# Editing a minibinder against an actinomycete zinc-dependent alcohol dehydrogenase

Target, a zinc-dependent alcohol dehydrogenase from Actinomycetes (possibly one domain of it): MNTPTMRAGLLTAPRVLDPHARLDVPEPGPGELLVRVLASGICGSDLAAWRGTHPYKVAPVVLGHEFCGEVTRVGSELDADDGEFTAGDLVCSAAFSPCDTCAECRRGSPHLCTDRRNLSHEGWQGSFAQYVLLRRNMTHRLPPGTDPVAGALVEPLSIGLHAVRLAGAGAGRTVAVLGSGTIGLSCLLARSE

Starting binder: MSEAKTFYAEEKTDEYTITITVIKYPDGSYSVSAVWRSNDGSAPPDPEAAKLMFKIIEKILKQ

This is the structural model for those sequences.
């Protein structure tokens, strides 16, 4: 047995999750990171996949894309890149990785990427596992000592703060009762700091 | 207009903690946020927590 394995929560059918599935620990390619998951969350797209109604998060699949983890290994291109990421770094992730090579990405429009990849799609397993593979262009380093739960909320926090501003609420108002799930928890954490 | 209702749940074991927030809006839509973590912060969380999170969320949404 040359390839290490990890425990994962594998969705095998709608509403049927095997929490004891054994998968290979993925090997990071040159521009990739292997991340040990410390905290992970669920959002609406994971719930849609759980129900069997998501267009591409289809069983068998490991779900999860809102998480915080610790870098364990980096690919060779990241080692050479001034130590942008090193083992021990705390990170969180965007929901998808643009390909950086299609016409839209090269034009500076990665949101229109024709070959973008998503966690929980086509064999790229999500964060409901001991380890997850990330690409450089979707990974964000967090301050040392960040609470992993807070780290898992960074992406939804950025969305929630933007929505609060659009609604006209902001700093100095009693917005602690937004009650918007992950977004509400993120706003409370940001306020306390 | 009636107000959105917030539901909280927490489950703790020796190894992990799950926190779940569900907001149900008057129009029948909802928002879900759930996070799980290891209690000691250093070990990968048990994937059993993910299964439990989905089951709890489904139970709340049926109410």
């Amino acid at each position: 047995m040359n390839t290490p394995t990890m425990r994962a929560g594998l969705l095998t059918a709608p509403r049927v999750l095997d929490p004891h599935a054994r998968l290979d620990v993925p090997e990071p390619g040159p521009g990739e990171l292997l991340v040990r998951v410390l905290a992970s969350g669920i959002c609406g797209s994971d719930l849609a996949a759980w129900r069997g109604t998501h267009p591409y998060k289809v069983a068998p699949v490991v779900l999860g894309h809102e998480f915080c983890g610790e870098v364990t290994r980096v690919g060779s291109e990241l080692d050479a890149d001034d130590g942008e990421f090193t083992a021990g770094d705390l990170v969180c992730s965007a929901a998808f990785s643009p390909c950086d090579t299609c016409a839209e990405c090269r034009r500076g429009s990665p949101h229109l990427c024709t070959d973008r990849r998503n966690l929980s799609h086509e064999g790229w397993q999500g964060s409901f596992a001991q380890y997850v593979l990330l690409r450089r262009n979707m990974t964000h380093r967090l301050p040392p000592g960040t609470d992993p739960v807070a780290g898992a909320l960074v992406e939804p926090l950025s969305i929630g703060l933007h929505a609060v501003r659009l609604a006209g609420a902001g700093a100095g108002r009693t917005v602690a009762v937004l009650g918007s799930g992950t977004i509400g928890l993120s706003c409370l954490l940001a306020r306390s700091e | 207009m009636s107000e959105a209702k917030t539901f909280y749940a927490e489950e703790k074991t020796d190894e992990y903690t799950i926190t779940i927030t569900v907001i149900k809006y008057p129009d029948g839509s909802y928002s879900v946020s759930a996070v799980w973590r290891s209690n000691d912060g250093s070990a990968p969380p048990d994937p059993e927590a993910a299964k439990l999170m989905f089951k709890i969320i489904e139970k709340i949404l049926k109410q």

All structures and binding effects described here were predicted by computation, and none was measured.

## The third strand and nearby helix

S33K/W36F was predicted to strengthen binding greatly. The binder's S33, on its third strand, had only grazed the target, whereas the longer, positive K33 formed a salt bridge with target E66. F36 kept the tryptophan's backbone hydrogen bond to target S40 and its packing against S40 and F128, and binder M53 also settled against F128. The new charge pair was a plausible source of the gain, although neither edit was tried alone. This variant became the parent sequence, the base for further edits.

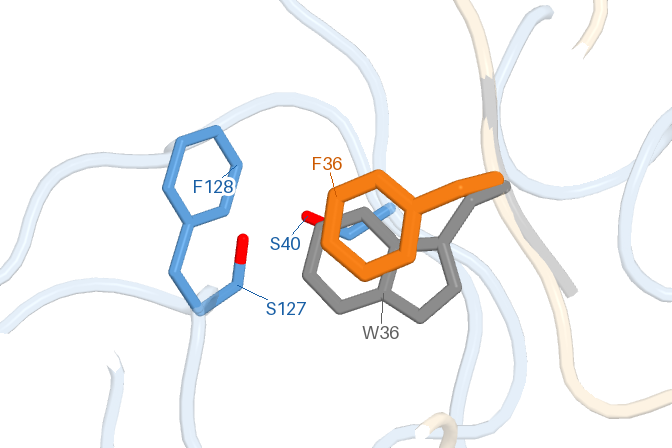
W36F beside target S40, S127 and F128, with the old side chain in gray, the new one in orange and target residues in blue. Each close-up shows one of several predicted models, with close polar atoms joined by dashes; the text follows the consensus of the predictions, so the two can differ.

The next variant modeled was A34E, and it appeared to impair binding severely. The binder's A34 had paired backbone to backbone with target I42 and rested against it. With glutamate there, no reliable pose emerged, probably because a longer, charged side chain fitted badly beside that hydrophobic residue. Alanine stayed.

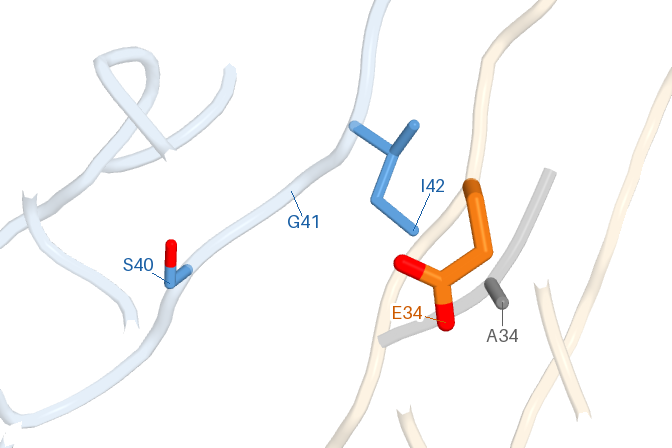
A34E with target S40, G41 and I42.

With F36R/K51R, the predicted association deteriorated sharply. The binder's R36 retained the contacts with target S40 and F128 and added a hydrogen bond to the S127 backbone, while its R51, on the helix, reached target L17 as well as P19. Elsewhere, binder E48 lost a hydrogen bond to target H20, and M53 left F128. Placing a charge where an aromatic ring had met F128 may have cost more than the additions returned. The pair was dropped.

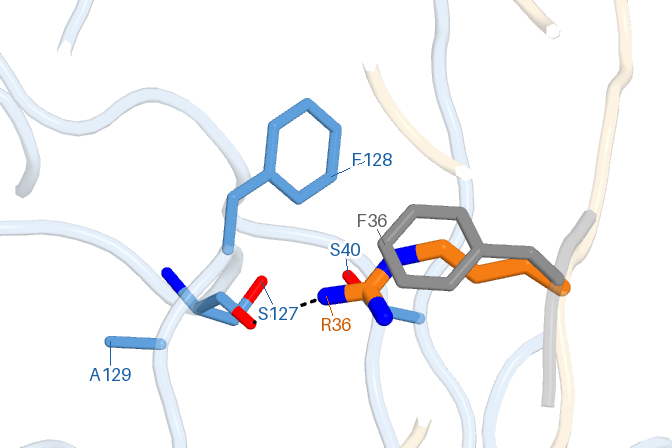
F36R with target S40, S127, F128 and A129.

## The loop and the helix's charged contacts

The computed binding verdict on P45N/P47Y was much worse. The binder's P45, in the loop before the helix, had lain against target V37 and L38, and P47 had started the helix against target R7, A8 and P19. The variant could not be placed with confidence and was discarded. Asparagine may have been too polar for the first patch, or tyrosine too bulky for the second.

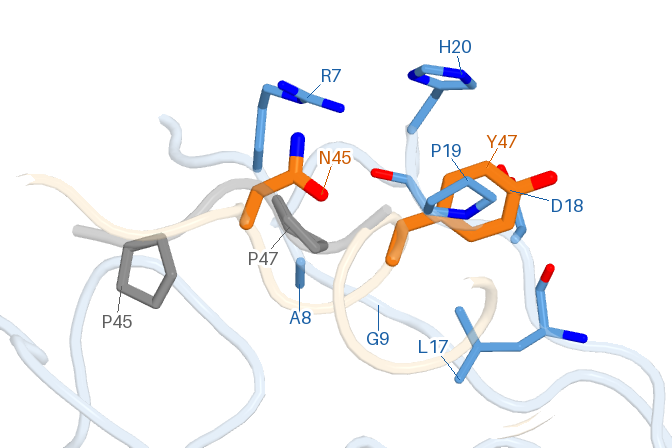
P47Y and P45N laid onto the parent's pose, near target R7, A8, G9, L17, P19 and H20.

Had Y25T/P44I been adopted, the target would have been held far more weakly, by prediction. The binder's Y25, on the second strand, had no stable target contact, while P44 packed against target R36 and Q130. No dependable pose remained. Removing the proline might have loosened the loop, or removing the tyrosine might have disturbed the binder's own fold.

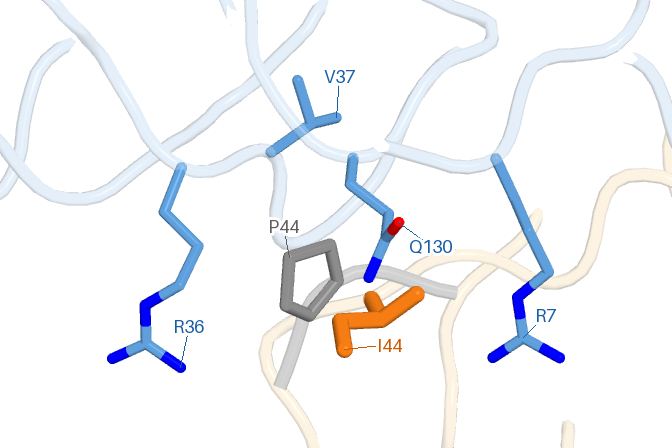
P44I with target R7, R36, V37 and Q130.

D46S/E58R weakened predicted binding heavily and was set aside. The binder's D46 had formed a salt bridge with target R7. Its E58 had bridged to target R15 and R51, besides hydrogen bonding and packing with W50. The edits removed one negative charge and reversed another, both facing arginines, which likely explained why no trustworthy pose was found.

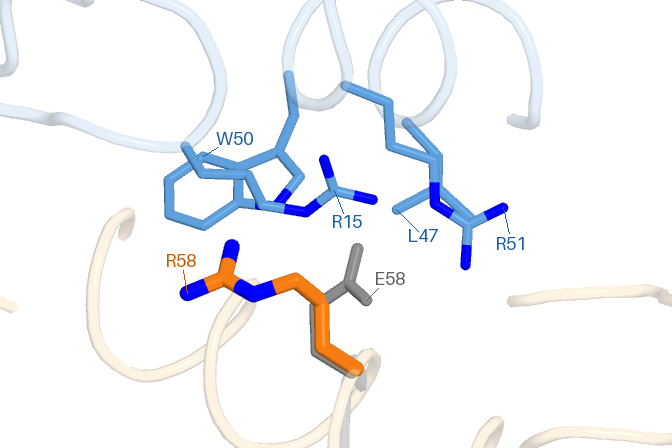
E58R laid onto the parent's pose, with target R15, L47, W50 and R51.

## The sheet and its neighboring loop and helix

Modeled next was T21K, which appeared to enhance binding. Neither threonine nor lysine at this position on the binder's second strand made a lasting contact with the target, so the contacts did not explain the gain. K21 joined the parent sequence.

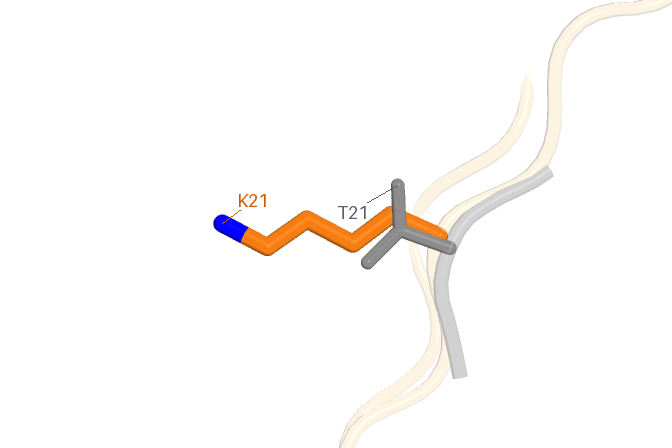
T21K, with no target residue close enough to be drawn.

With S38A/E48D, the modeled association seemed to deteriorate a great deal, and the parent was kept. Binder residue 38 brushed target L38 before and after, and D48 packed on target P19 as the glutamate had. Binder M53 lost its contact with F128, but these small differences did not account for so large a drop.

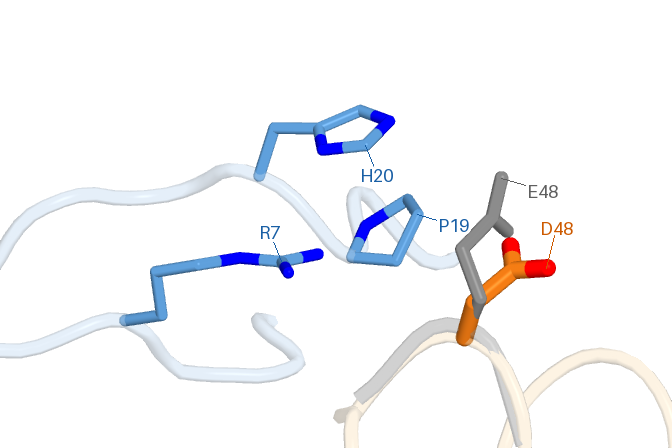
E48D with target R7, P19 and H20.

For V35P/A50V, the predicted verdict was a large loss of binding. The binder's V35 had packed against target V149 and L153, and proline kept only V149. On the helix, V50 added target L17 to the F128 contact that alanine had made. The pose shifted: the binder's loop gave up contacts with target R36 and rearranged around V37 and R7, and binder R37 gained a salt bridge to target D147. Proline, which lacks a backbone NH, may have distorted the pairing strand, or the larger valine may have nudged the helix. Neither edit was retained.

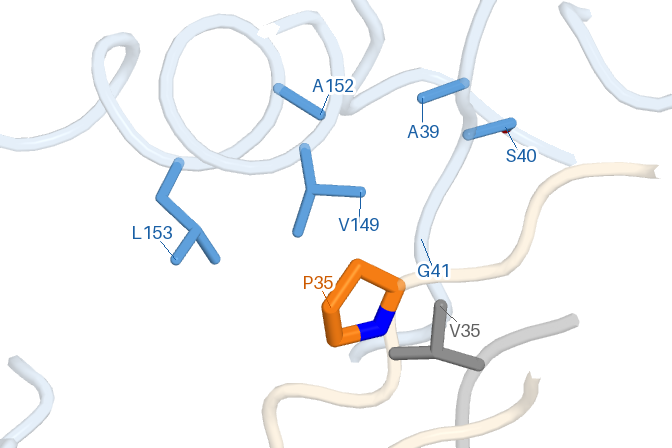
V35P with target A39, S40, G41, V149, A152 and L153.

Had S42D/L61I been adopted, the expected hold on the target would have been weaker. The binder's D42 kept the serine's backbone hydrogen bond to target R36 without forming a salt bridge, and residue 61 still only skimmed target L47 and R51. Binder R37 gained target D147 and P45 gained A39, but the P44–R36 and M53–F128 packing and the E58–W50 hydrogen bond disappeared (binder residue first in each). These scattered losses may have outweighed the gains.

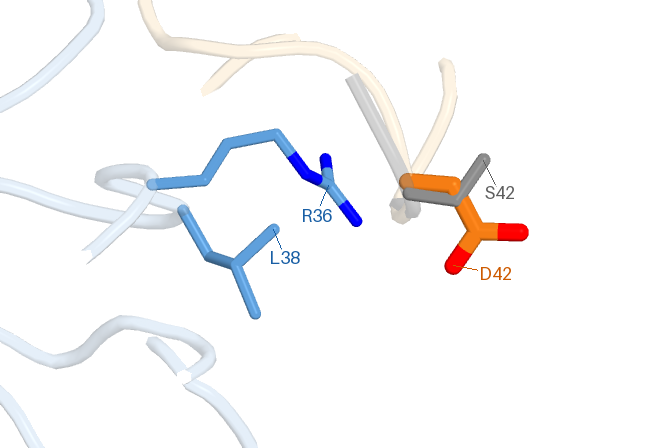
S42D with target R36 and L38.

## The hydrophobic patch and the loop

D46E/F54V was predicted to weaken binding drastically, and was not kept. The binder's F54 had sat among target L17, I42, D46, L47, W50, L63 and F128, and the variant yielded no convincing pose. Valine was probably too small to fill this mostly hydrophobic site, although lengthening binder D46 could also have upset its salt bridge with target R7.

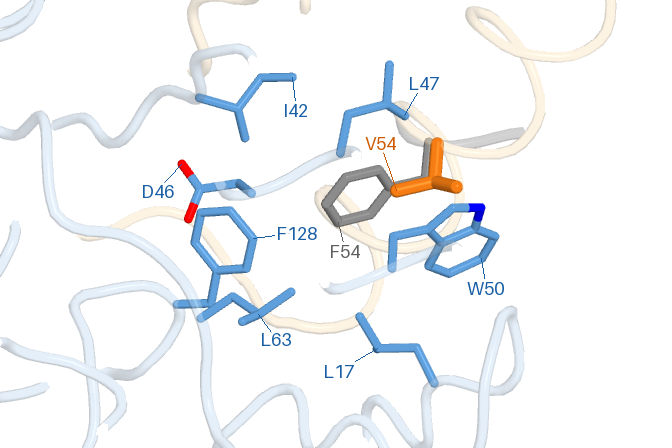
F54V laid onto the parent's pose, with target L17, I42, D46, L47, W50, L63 and F128.

The variant modeled after that was A43E/P45V, and it appeared to improve binding. Binder residue 43 remained at the fringe of the interface. V45 kept the proline's packing on target V37 and L38, added A39, and made a backbone hydrogen bond with V37. Binder S38 also gained a backbone bond with target L38. Valine supplied an NH that proline lacked while staying hydrophobic, so extended backbone pairing was a reasonable explanation, though the edit was not isolated. Both edits entered the parent sequence.

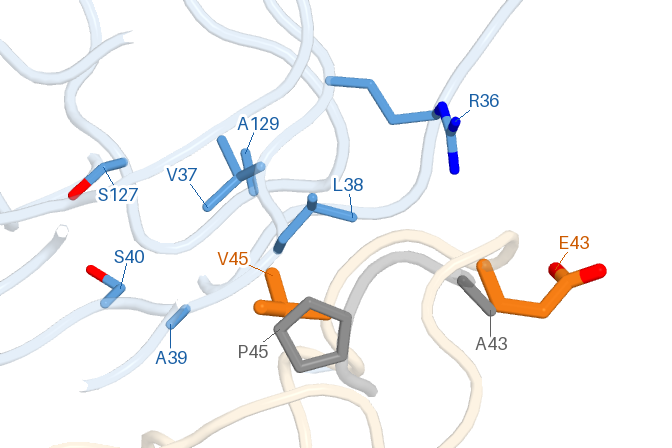
P45V and A43E with target R36, V37, L38, A39, S40, S127 and A129.

With K51L, the predicted association seemed to hold about steady. The binder's lysine had packed on target P19, and leucine additionally reached L17 and W50. The extra hydrophobic contact brought no clear benefit, suggesting that this position needed neither a charge nor more packing. The parent kept K51.

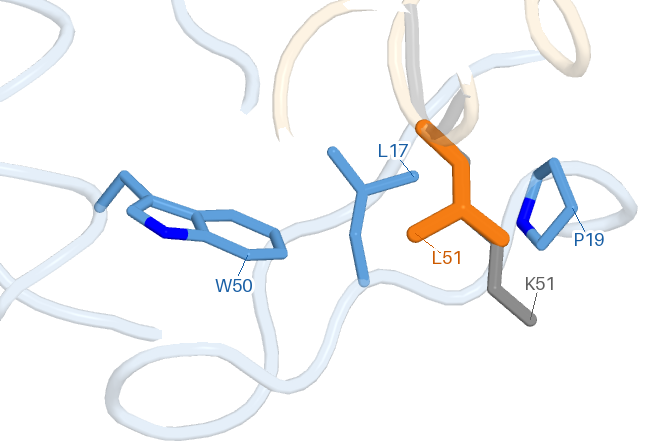
K51L with target L17, P19 and W50.

The computed verdict on Y8L/M53G was improved binding. Residue 8, on the binder's first strand, had no persistent target contact in either form. M53 had packed against target I42 and F128, whereas glycine merely grazed I42. Binder F36 now reached I42, while I57 lost it and S38 lost its backbone bond to target L38. Removing the methionine may have made room for F36, but glycine usually destabilizes helices, and the gain could have come from L8. Both edits were carried forward.

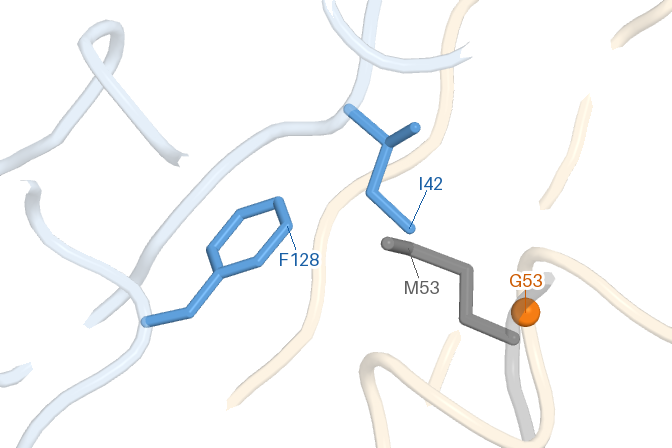
M53G with target I42 and F128.

## The interface edges and the sheet

Had P44E/L61F been adopted, the modeled grip on the target would have been much weaker. The binder's E44 kept the packing on target R36 and Q130 and added a salt bridge to the former and a hydrogen bond to the latter. F61, like leucine, hardly touched target L47 and R51. The contacts therefore did not explain the loss. Proline's rigidity may have mattered, as it may have in the P44I variant, but both variants carried a second edit.

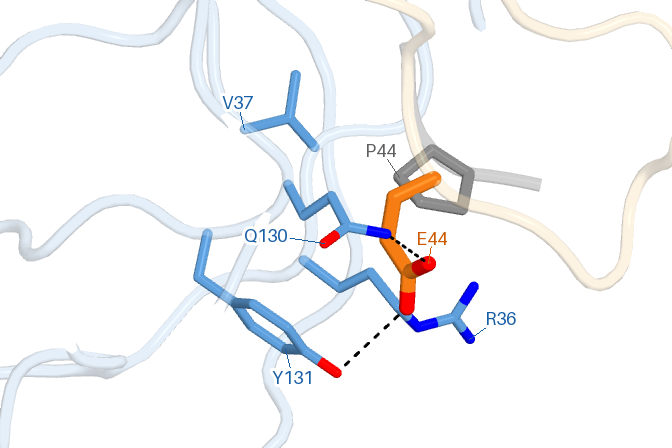
P44E with target R36, V37, Q130 and Y131.

K21R/V35T left predicted binding essentially unchanged. The binder's R21 stayed positive and just brushed target G181. T35 kept the packing on target V149 but lost L153. Threonine is branched like valine and suits a strand, so the trouble with V35P/A50V had probably involved more than losing L153. The parent sequence stood.

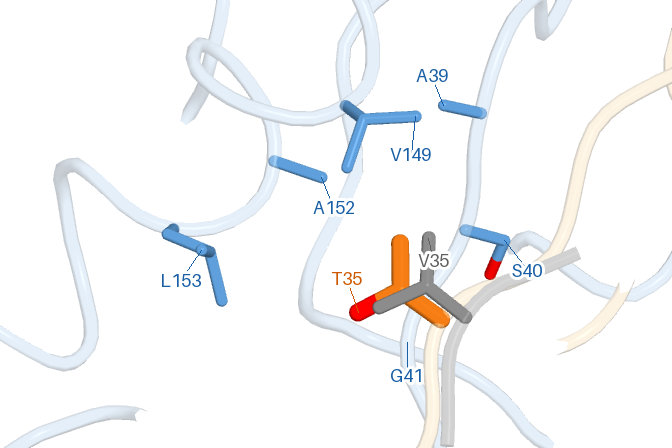
V35T with target A39, S40, G41, V149, A152 and L153.

## The assembled interface

The best design carried Y8L/T21K/S33K/W36F/A43E/P45V/M53G. It was predicted to bind far better than the starting binder, with a confidently modeled interface.

Final sequence: MSEAKTFLAEEKTDEYTITIKVIKYPDGSYSVKAVFRSNDGSEPVDPEAAKLGFKIIEKILKQ

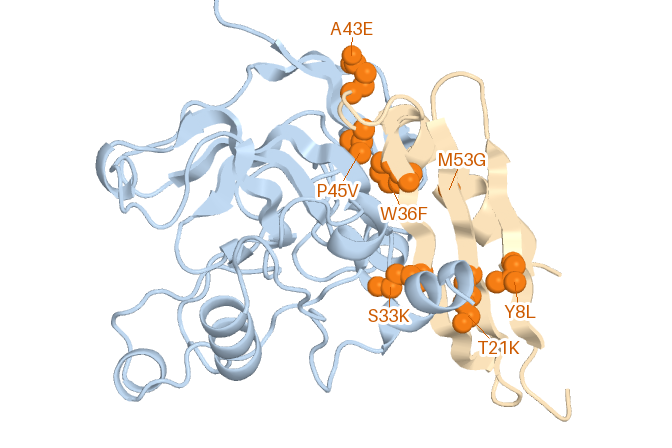
The whole final complex, with the target in pale blue, the binder in pale orange and the side chains that differ from the start as orange spheres.

The predictions favored a binder that paired its backbone with the target's strands: A34 with target I42, F36 with S40, and V45 with V37. The preferred side chains there were small at 34, aromatic at 36, and hydrophobic with a free backbone NH at 45. At 35, valine or threonine served against target V149. On the helix, the large aromatic F54 occupied the patch around target L17, I42, L47, W50, L63 and F128, with small residues nearby at 50 and 53.

Around that center, the favored designs matched charges: binder K33 to target E66, binder D46 to target R7, and binder E58 to target R15 and R51. They also kept prolines at 44 and 47, and Y30 against target L47 and R51.

The clearest thing to avoid was glutamate at 34. Paired edits also argued, less directly, against proline at 35, arginine at 36, shrinking F54, replacing P44 or P47, and removing the acids facing the target's arginines. Extra contacts alone did not reliably improve predicted binding.